Researcher: A phenylalanine stands out from a helix at this site on the target, a DUF2019 domain-containing protein from Desmospora, possibly just one domain of it. The binder is a 63-residue minibinder.

The target sequence: MVFRRSVEMYIDACQQQGQAWEKGDYQSANECNKLKVMHLHKLKRSEKGIKALVSLMDHDDPYVKLSAAVHSLPYEETRALKNLQYLQGITGILGFHAETALKEWKKGNLKV

The starting binder: MTDDEILRQIVGAYRAMRDMGEYRSALAEKEDEIPEALLRAFVLSPARAERIRRRFREEVADD

In silico complex, binder last:
């Protein structure tokens, strides 16, 4: 069924995006983001999919945590902000993206 | 991480923000200057940070 496969594909896209960011390969990272968003939209079609998305904030991979926190902001704002604040403290490109997401959300500029 | 690896990640992120519209608010006021939020994320000594700033300017000078 598309639901469970969409969760797996979302996770994979997050992880591949993180790997691309760490290589400075933003062309690949943006292609990963397109795939991630495609599967995100499939998850957002149902309450079950939204609950799966929110639960991914507990995933072991920090790039999955980051993406899930960003995309959970409309549904679980307080929890998502706590996760982004934690991720912001991680050194390097991951922390940069977490910090930037927090700033954009506070300005009302983040599209989720 | 080596200085080369750090510079590669920073230049890549800068070019993505500039060219692809990702997180444009993080760009410096001057287009060819390193975004300080990006550099700060790597938690570098002052001397190392200054070397990265110099190399960044050199790397993007022809853009």
């Amino acid at each position: 069924m598309v639901f469970r496969r969409s969760v797996e594909m979302y996770i994979d896209a997050c992880q591949q995006q993180g790997q691309a960011w760490e290589k400075g390969d933003y062309q690949s990272a943006n292609e990963c983001n397109k795939l991630k968003v495609m599967h995100l939209h499939k998850l957002k079609r149902s309450e079950k999919g939204i609950k799966a998305l929110v639960s991914l904030m507990d995933h072991d991979d920090p790039y999955v945590k980051l993406s899930a926190a960003v995309h959970s902001l409309p549904y679980e704002e307080t929890r998502a902000l706590k996760n982004l604040q934690y991720l912001q403290g991680i050194t390097g490109i991951l922390g940069f993206h977490a910090e930037t997401a927090l700033k954009e959300w506070k300005k009302g500029n983040l599209k989720v | 991480m080596t200085d080369d690896e750090i510079l590669r990640q920073i230049v890549g992120a800068y070019r993505a923000m500039r060219d692809m519209g990702e997180y444009r608010s993080a760009l410096a006021e001057k287009e060819d200057e390193i975004p300080e939020a990006l550099l700060r994320a790597f938690v570098l000594s002052p001397a190392r940070a200054e070397r990265i700033r110099r190399r960044f300017r050199e790397e993007v000078a022809d853009d």

What are we looking at?

Modeller: That phenylalanine is target Phe96, contacted by binder Met17 in the first helix and Leu38 and Ala41 in the second. A loop links those helices. All structures and outcomes here are computed, so any shift in binding is a prediction rather than a measurement. Each step is compared with the parent, the best design so far.

Researcher: What happens with Gln9 to Tyr, Met17 to Phe, Met20 to Ser and Glu22 to Asn in the binder?

Modeller: Predicted affinity decreases sharply. In the parent, Gln9 hydrogen-bonds to the backbone of target Glu22, Met17 touches target Phe96 and Met20 touches target Asn30. The variant cannot be placed reliably, so the cause stays open.

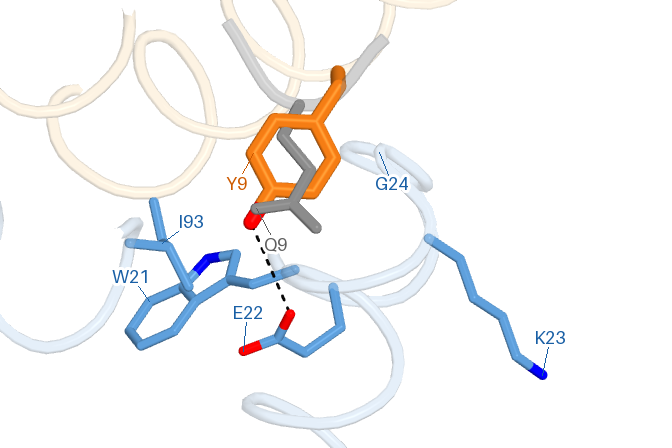
Gln9 to Tyr near target Trp21, Glu22 and Ile93, with the old side chain gray, the new one orange and target residues blue. Each close-up shows one of several predicted models, with close polar atoms joined by dashes; the discussion ignores those that don't recur across predictions.

Researcher: And Gln9 to Tyr with Tyr23 to Thr, Ser25 to Asn and Val43 to Thr?

Modeller: It ranks far lower, again without a dependable pose. The parent's loop rests Tyr23 against target Thr100 and Leu110, and Ser25 hydrogen-bonds to target Glu104. Tyr9 is common to both steps but is never tested alone.

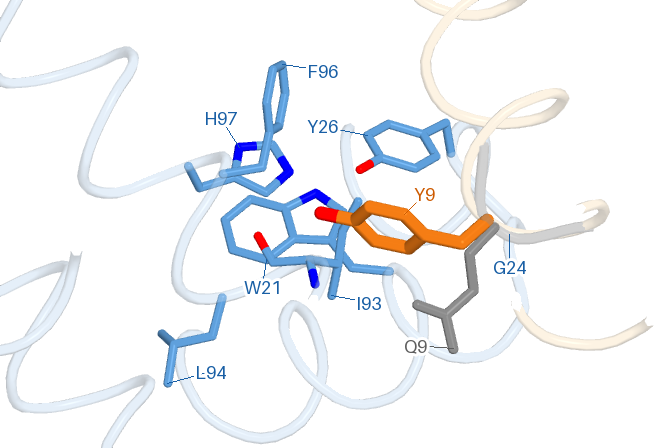
Gln9 to Tyr, overlaid on the parent's pose, near target Trp21, Tyr26 and Ile93.

Researcher: How about Gln9 to Met and Tyr23 to Ile?

Modeller: The predicted effect is strongly negative. Met9 reaches target Ile93 but cannot keep the hydrogen bond to target Glu22. Ile23 makes no lasting contact, and Met20 leaves target Asn30. A short, branched side chain may lack the reach of the ring at 23.

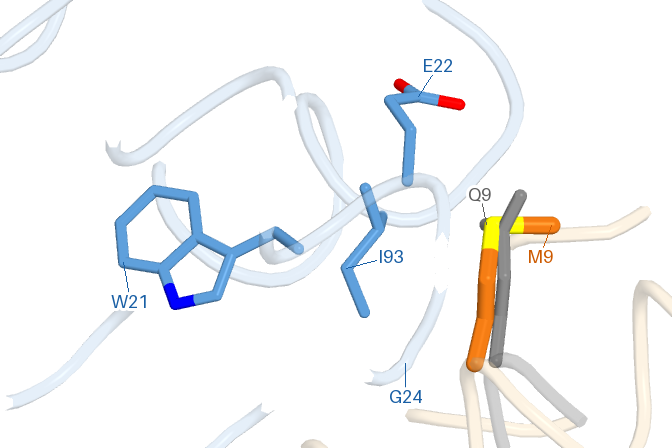
Gln9 to Met beside target Trp21, Glu22 and Ile93.

Researcher: What of Arg8 to Asp and Gly12 to Val, in the first helix?

Modeller: The pair underperforms badly in silico, and its placement is uncertain. The parent's Arg8 lies along target Lys23, while Gly12 grazes target Gly24 and Tyr26. Valine might not fit there, or aspartate might be too short to replace arginine.

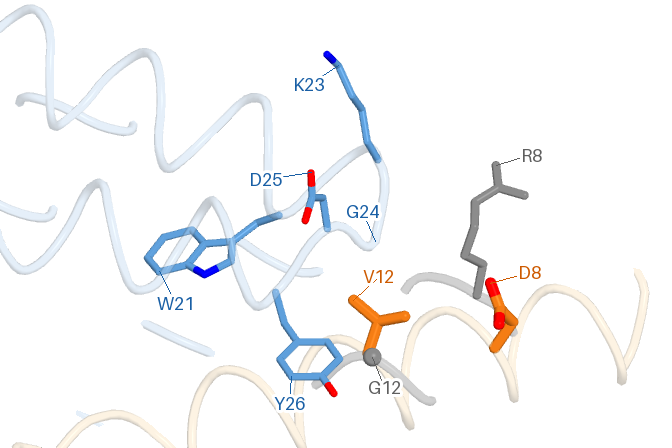
Gly12 to Val and Arg8 to Asp near target Lys23, Gly24 and Tyr26.

Researcher: Suppose Gly12 to Trp, Met20 to Ile, Ala37 to Phe and Leu38 to Trp?

Modeller: That is expected to reduce affinity greatly. No trustworthy pose emerges. Large rings replace Gly12 and the residues at 37 and 38, near target Phe96, so crowding is a plausible explanation.

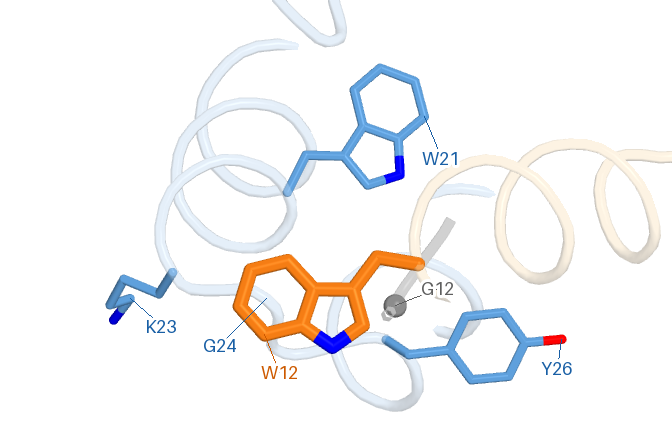
Gly12 to Trp near target Trp21, Gly24 and Tyr26.

Researcher: What about Met20 to Gly, Glu22 to Gly, Arg24 to Tyr and Val43 to Arg?

Modeller: Predicted affinity increases, and this becomes the parent. Arg24 had no stable partner, whereas Tyr24 hydrogen-bonds to the side chain and backbone of target His97 and lies against Thr100, Ala101, Glu104 and Leu110. Arg43 hydrogen-bonds to target Thr91 and the Gly89 backbone, where valine only brushed Thr91.

The pose shifts: Tyr23 trades target Thr100 for Val70, His71 and a hydrogen bond to Lys36, and Ser25 releases target Glu104. The glycines hardly touch the target but may let the loop bend into place. The credit belongs to the set.

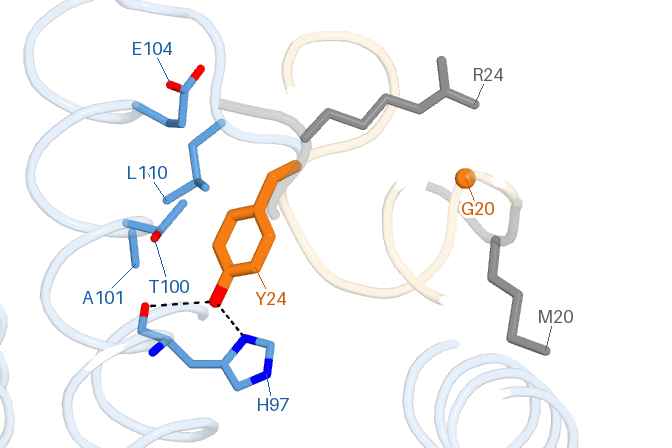
Arg24 to Tyr and Met20 to Gly, with the old binder overlaid on the new pose, near target His97, Thr100 and Leu110.

Researcher: From there, Ala13 to Leu, Gly21 to Lys, Tyr23 to Phe and Leu38 to Ile?

Modeller: This ranks lower. Leu13 gains target Tyr26, Ile93 and Phe96, Ile38 keeps Phe96, and Lys21 adds little. However, Phe23 retains only target Leu110, and Tyr24 loses target Glu104 and the His97 backbone. Extra helix contact seems not to compensate for a looser loop.

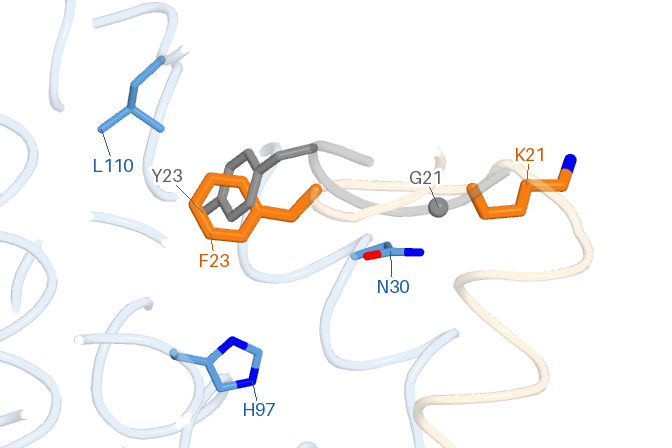
Tyr23 to Phe and Gly21 to Lys, with the old binder overlaid on the new pose, near target Asn30, His97 and Leu110.

Researcher: And Met17 to Phe with Gly20 to Thr?

Modeller: Predicted affinity is about level, so the parent stays. Phe17 adds target Thr100 to Phe96, Thr20 meets target Asn30, and Tyr23 swaps target Lys36 for Trp21 and Asn30. Ala16 loses target Tyr26 and Asn30, which may cancel the gains.

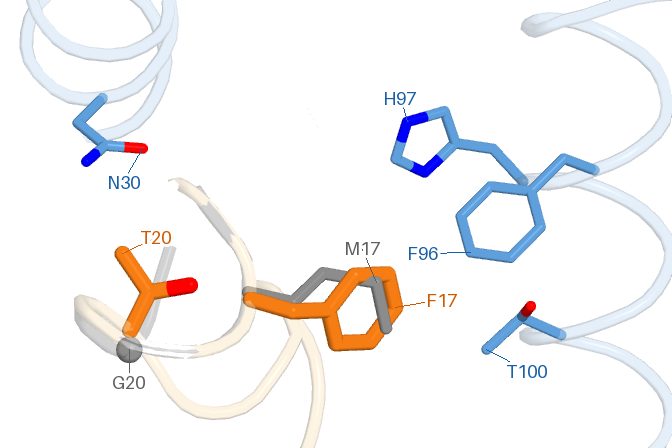
Met17 to Phe and Gly20 to Thr near target Asn30, Phe96 and Thr100.

Researcher: What do Arg15 to Tyr and Leu27 to Phe do?

Modeller: They underperform in silico. Tyr15 sits against target Tyr26 as arginine did, and loop residue Phe27 newly reaches target Phe96 and Thr100. Meanwhile Tyr23 loses target Lys36 and His71, and Ala16 loses target Asn30. The added ring may unsettle the loop.

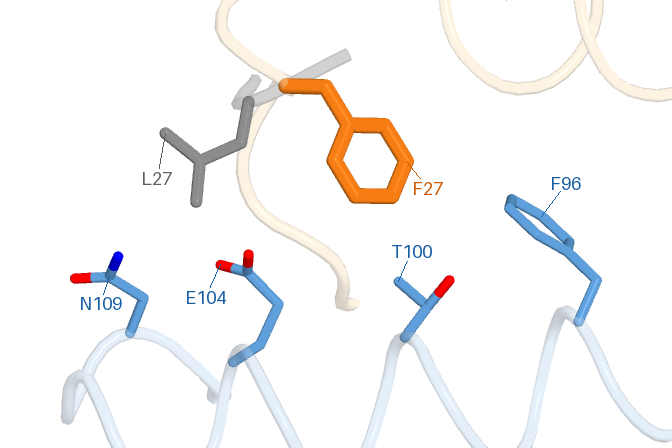
Leu27 to Phe near target Phe96 and Thr100.

Researcher: How do Asp19 to His, Leu38 to Gln, Ala41 to Phe and Arg43 to Glu fare?

Modeller: Predicted affinity decreases steeply. His19 meets target Tyr26, and Phe41 spreads across target Gln88, Gly92, Gly95, Phe96 and Glu99. But Glu43 cannot donate arginine's hydrogen bonds, Gln38 puts a polar group against target Phe96, and Tyr23 loses target Lys36, His71 and Lys111. Any of these could contribute.

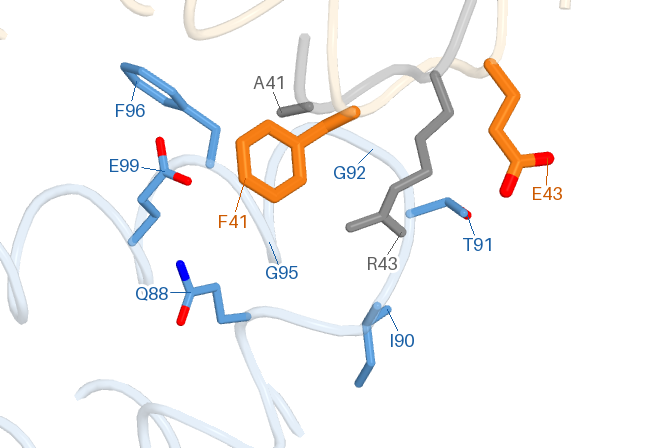
Ala41 to Phe and Arg43 to Glu near target Thr91, Gly92 and Phe96.

Researcher: What about Tyr23 to Trp and Ala37 to Asp?

Modeller: The predicted effect is neutral, and neither is kept. Trp23 holds target Val70 and Leu110 and adds Ala101, but gives up Lys36, His71 and Lys111. Asp37 exchanges contact with target Phe96 for a salt bridge to Lys103. Position 23 appears to tolerate another aromatic ring.

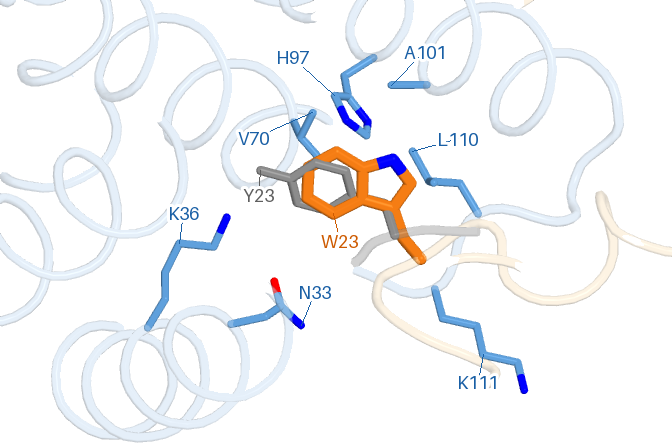
Tyr23 to Trp among target Val70, Ala101 and Leu110.

Researcher: And Ala16 to Tyr, Tyr24 to Met, Phe42 to Gln and Arg43 to Tyr?

Modeller: The variant ranks much lower. Tyr16 finds new partners, including target Gln17 and Trp21. Met24 still touches target Thr100, Glu104 and Leu110 but loses the hydrogen bonding to His97. Gln42 only skims target Gly92, and Tyr43 touches target Thr91 without bonding. Those losses probably outweigh the gain.

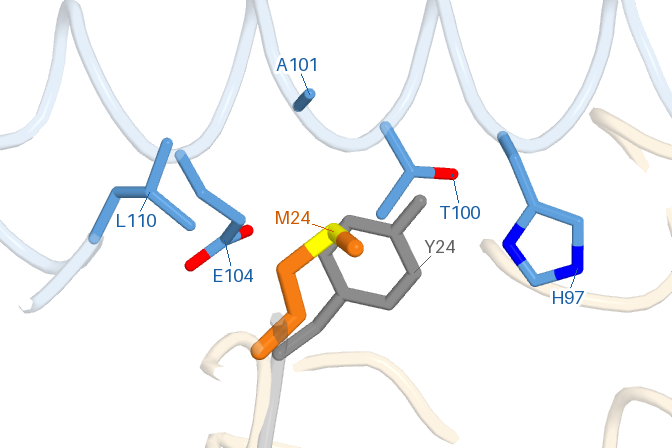
Tyr24 to Met near target His97, Thr100 and Leu110.

Researcher: What follows from Arg18 to Ser and Leu27 to Gln?

Modeller: Predicted affinity hardly moves, and the parent stands. Neither original residue engages the target steadily. Ser18 is no different, and Gln27 just brushes target Asn109. Asp19 gains a hydrogen bond to target Asn30, with no evident benefit.

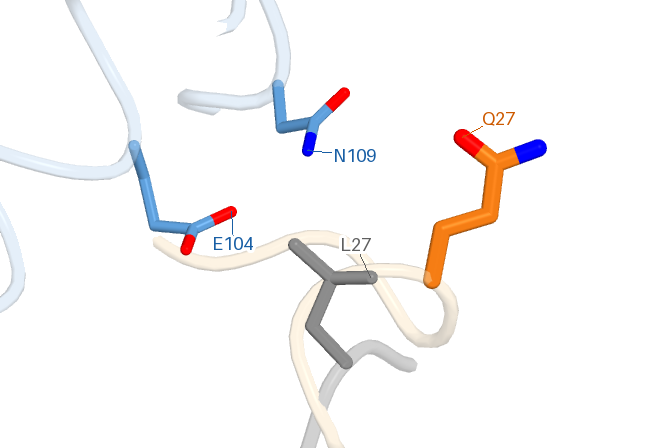
Leu27 to Gln near target Glu104 and Asn109.

Researcher: How about Gly21 to Leu, Tyr24 to Asn, Arg40 to Asp and Arg43 to Asn?

Modeller: These are expected to reduce affinity. In a shifted pose, Leu21 meets target Asn30 and Asn43 keeps the bond to target Thr91. Asn24 loses tyrosine's contacts, suggesting that polarity alone cannot replace the ring. Asp40 forfeits the salt bridge to target Glu99 and forms none with nearby Lys103.

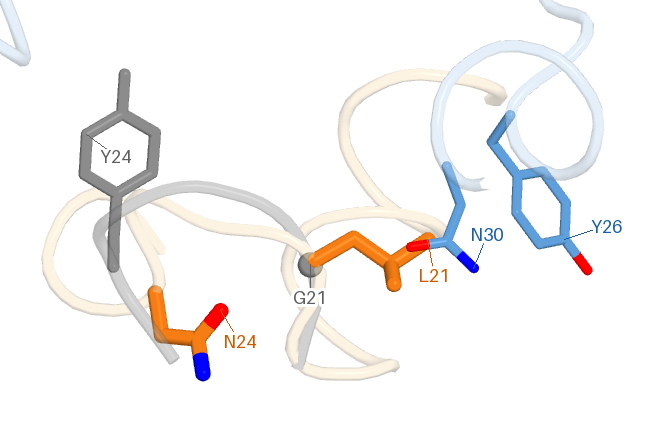
Tyr24 to Asn and Gly21 to Leu, with the old binder overlaid on the new pose, near target Tyr26 and Asn30.

Researcher: In the second helix, Ile34 to Thr and Phe42 to Asp?

Modeller: The predicted effect is heavily negative. Position 34 remains at the edge of target Phe96. Asp42 hydrogen-bonds to the target Gly92 backbone, but replaces a ring covering that residue with a charge that is likely costly to bury. Tyr23 also loses target Lys36 and His71.

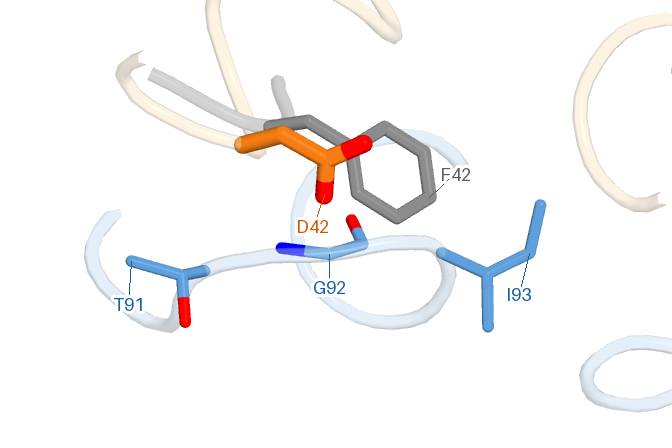
Phe42 to Asp beside target Thr91, Gly92 and Ile93.

Researcher: And Arg8 to Lys, Ile34 to Val, Leu38 to Gly and Phe42 to Leu?

Modeller: This underperforms by a wide margin in silico. Lys8, Val34 and Leu42 keep their predecessors' contacts, but Gly38 nearly loses target Phe96, and Ala16 leaves target Tyr26 and Asn30 despite gains elsewhere on the first helix. Glycine may leave a gap and weaken the second helix.

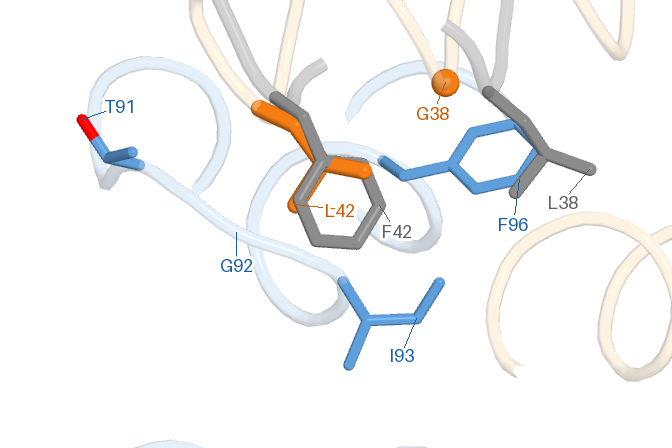
Phe42 to Leu and Leu38 to Gly near target Gly92, Ile93 and Phe96.

Researcher: What about Gln9 to Lys with Tyr23 to Phe?

Modeller: The pair outperforms the parent in silico and is kept. Lys9 replaces a backbone hydrogen bond with a salt bridge to target Glu22, and also touches target Ile93. Phe23, lacking the hydroxyl, drops target Lys36 and settles among Trp21, Leu66, Ser67, Val70 and His71, a largely nonpolar pocket. The Gly20 and Tyr24 backbones gain bonds to target Lys111, while Arg43 loses its bond to target Thr91. Phe23 also appeared in a lower-ranked variant, so its value may depend on the surrounding changes.

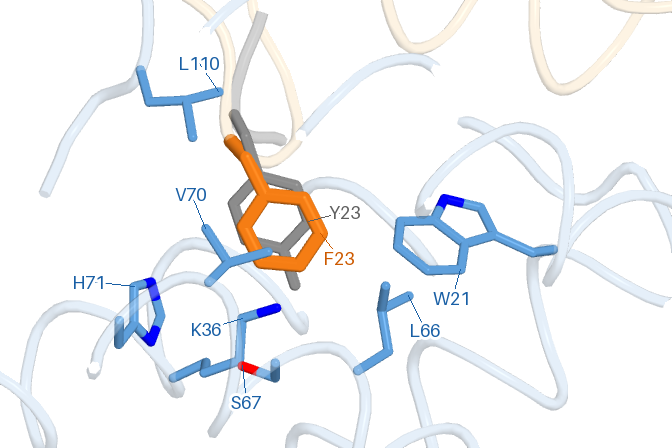
Tyr23 to Phe among target Trp21, Leu66, Val70 and His71.

Researcher: Which design comes out best?

Modeller: That last one, which ranks above the start and has a confidently predicted interface. It carries Gln9 to Lys, Met20 to Gly, Glu22 to Gly, Tyr23 to Phe, Arg24 to Tyr and Val43 to Arg.

Its sequence: MTDDEILRKIVGAYRAMRDGGGFYSALAEKEDEIPEALLRAFRLSPARAERIRRRFREEVADD

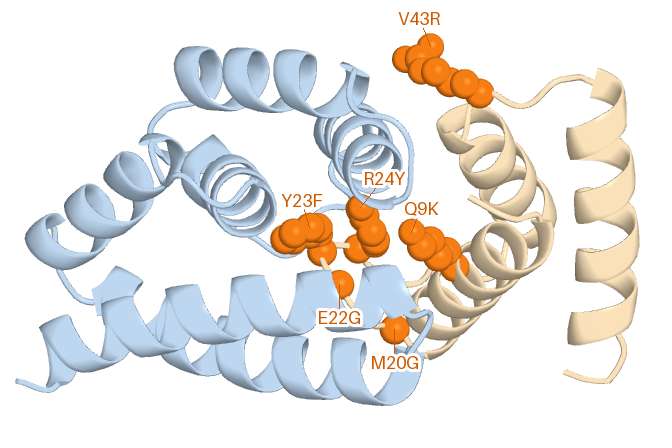
The whole final complex, with the target pale blue, the binder pale orange and side chains that differ from the start as orange spheres.

Researcher: So what does this target want from a binder?

Modeller: The predictions favor a glycine-rich loop presenting aromatic rings: Phe23 for the pocket by target Trp21 and Val70, and Tyr24 to hydrogen-bond with target His97. They favor nonpolar Met17, Leu38 and Ala41 around target Phe96, and Phe42 over target Gly92 and Ile93. Positive side chains at binder positions 9 and 40 pair with target Glu22 and Glu99. Arg43 is retained, though its role in the final pose is unclear.

Since changes always come in groups, the warnings are inferences. The predictions disfavor bulk at binder position 12, nonaromatic residues at 23 or 24, polar residues at 42, glycine at 38, and added contacts that come at the cost of the loop's fit.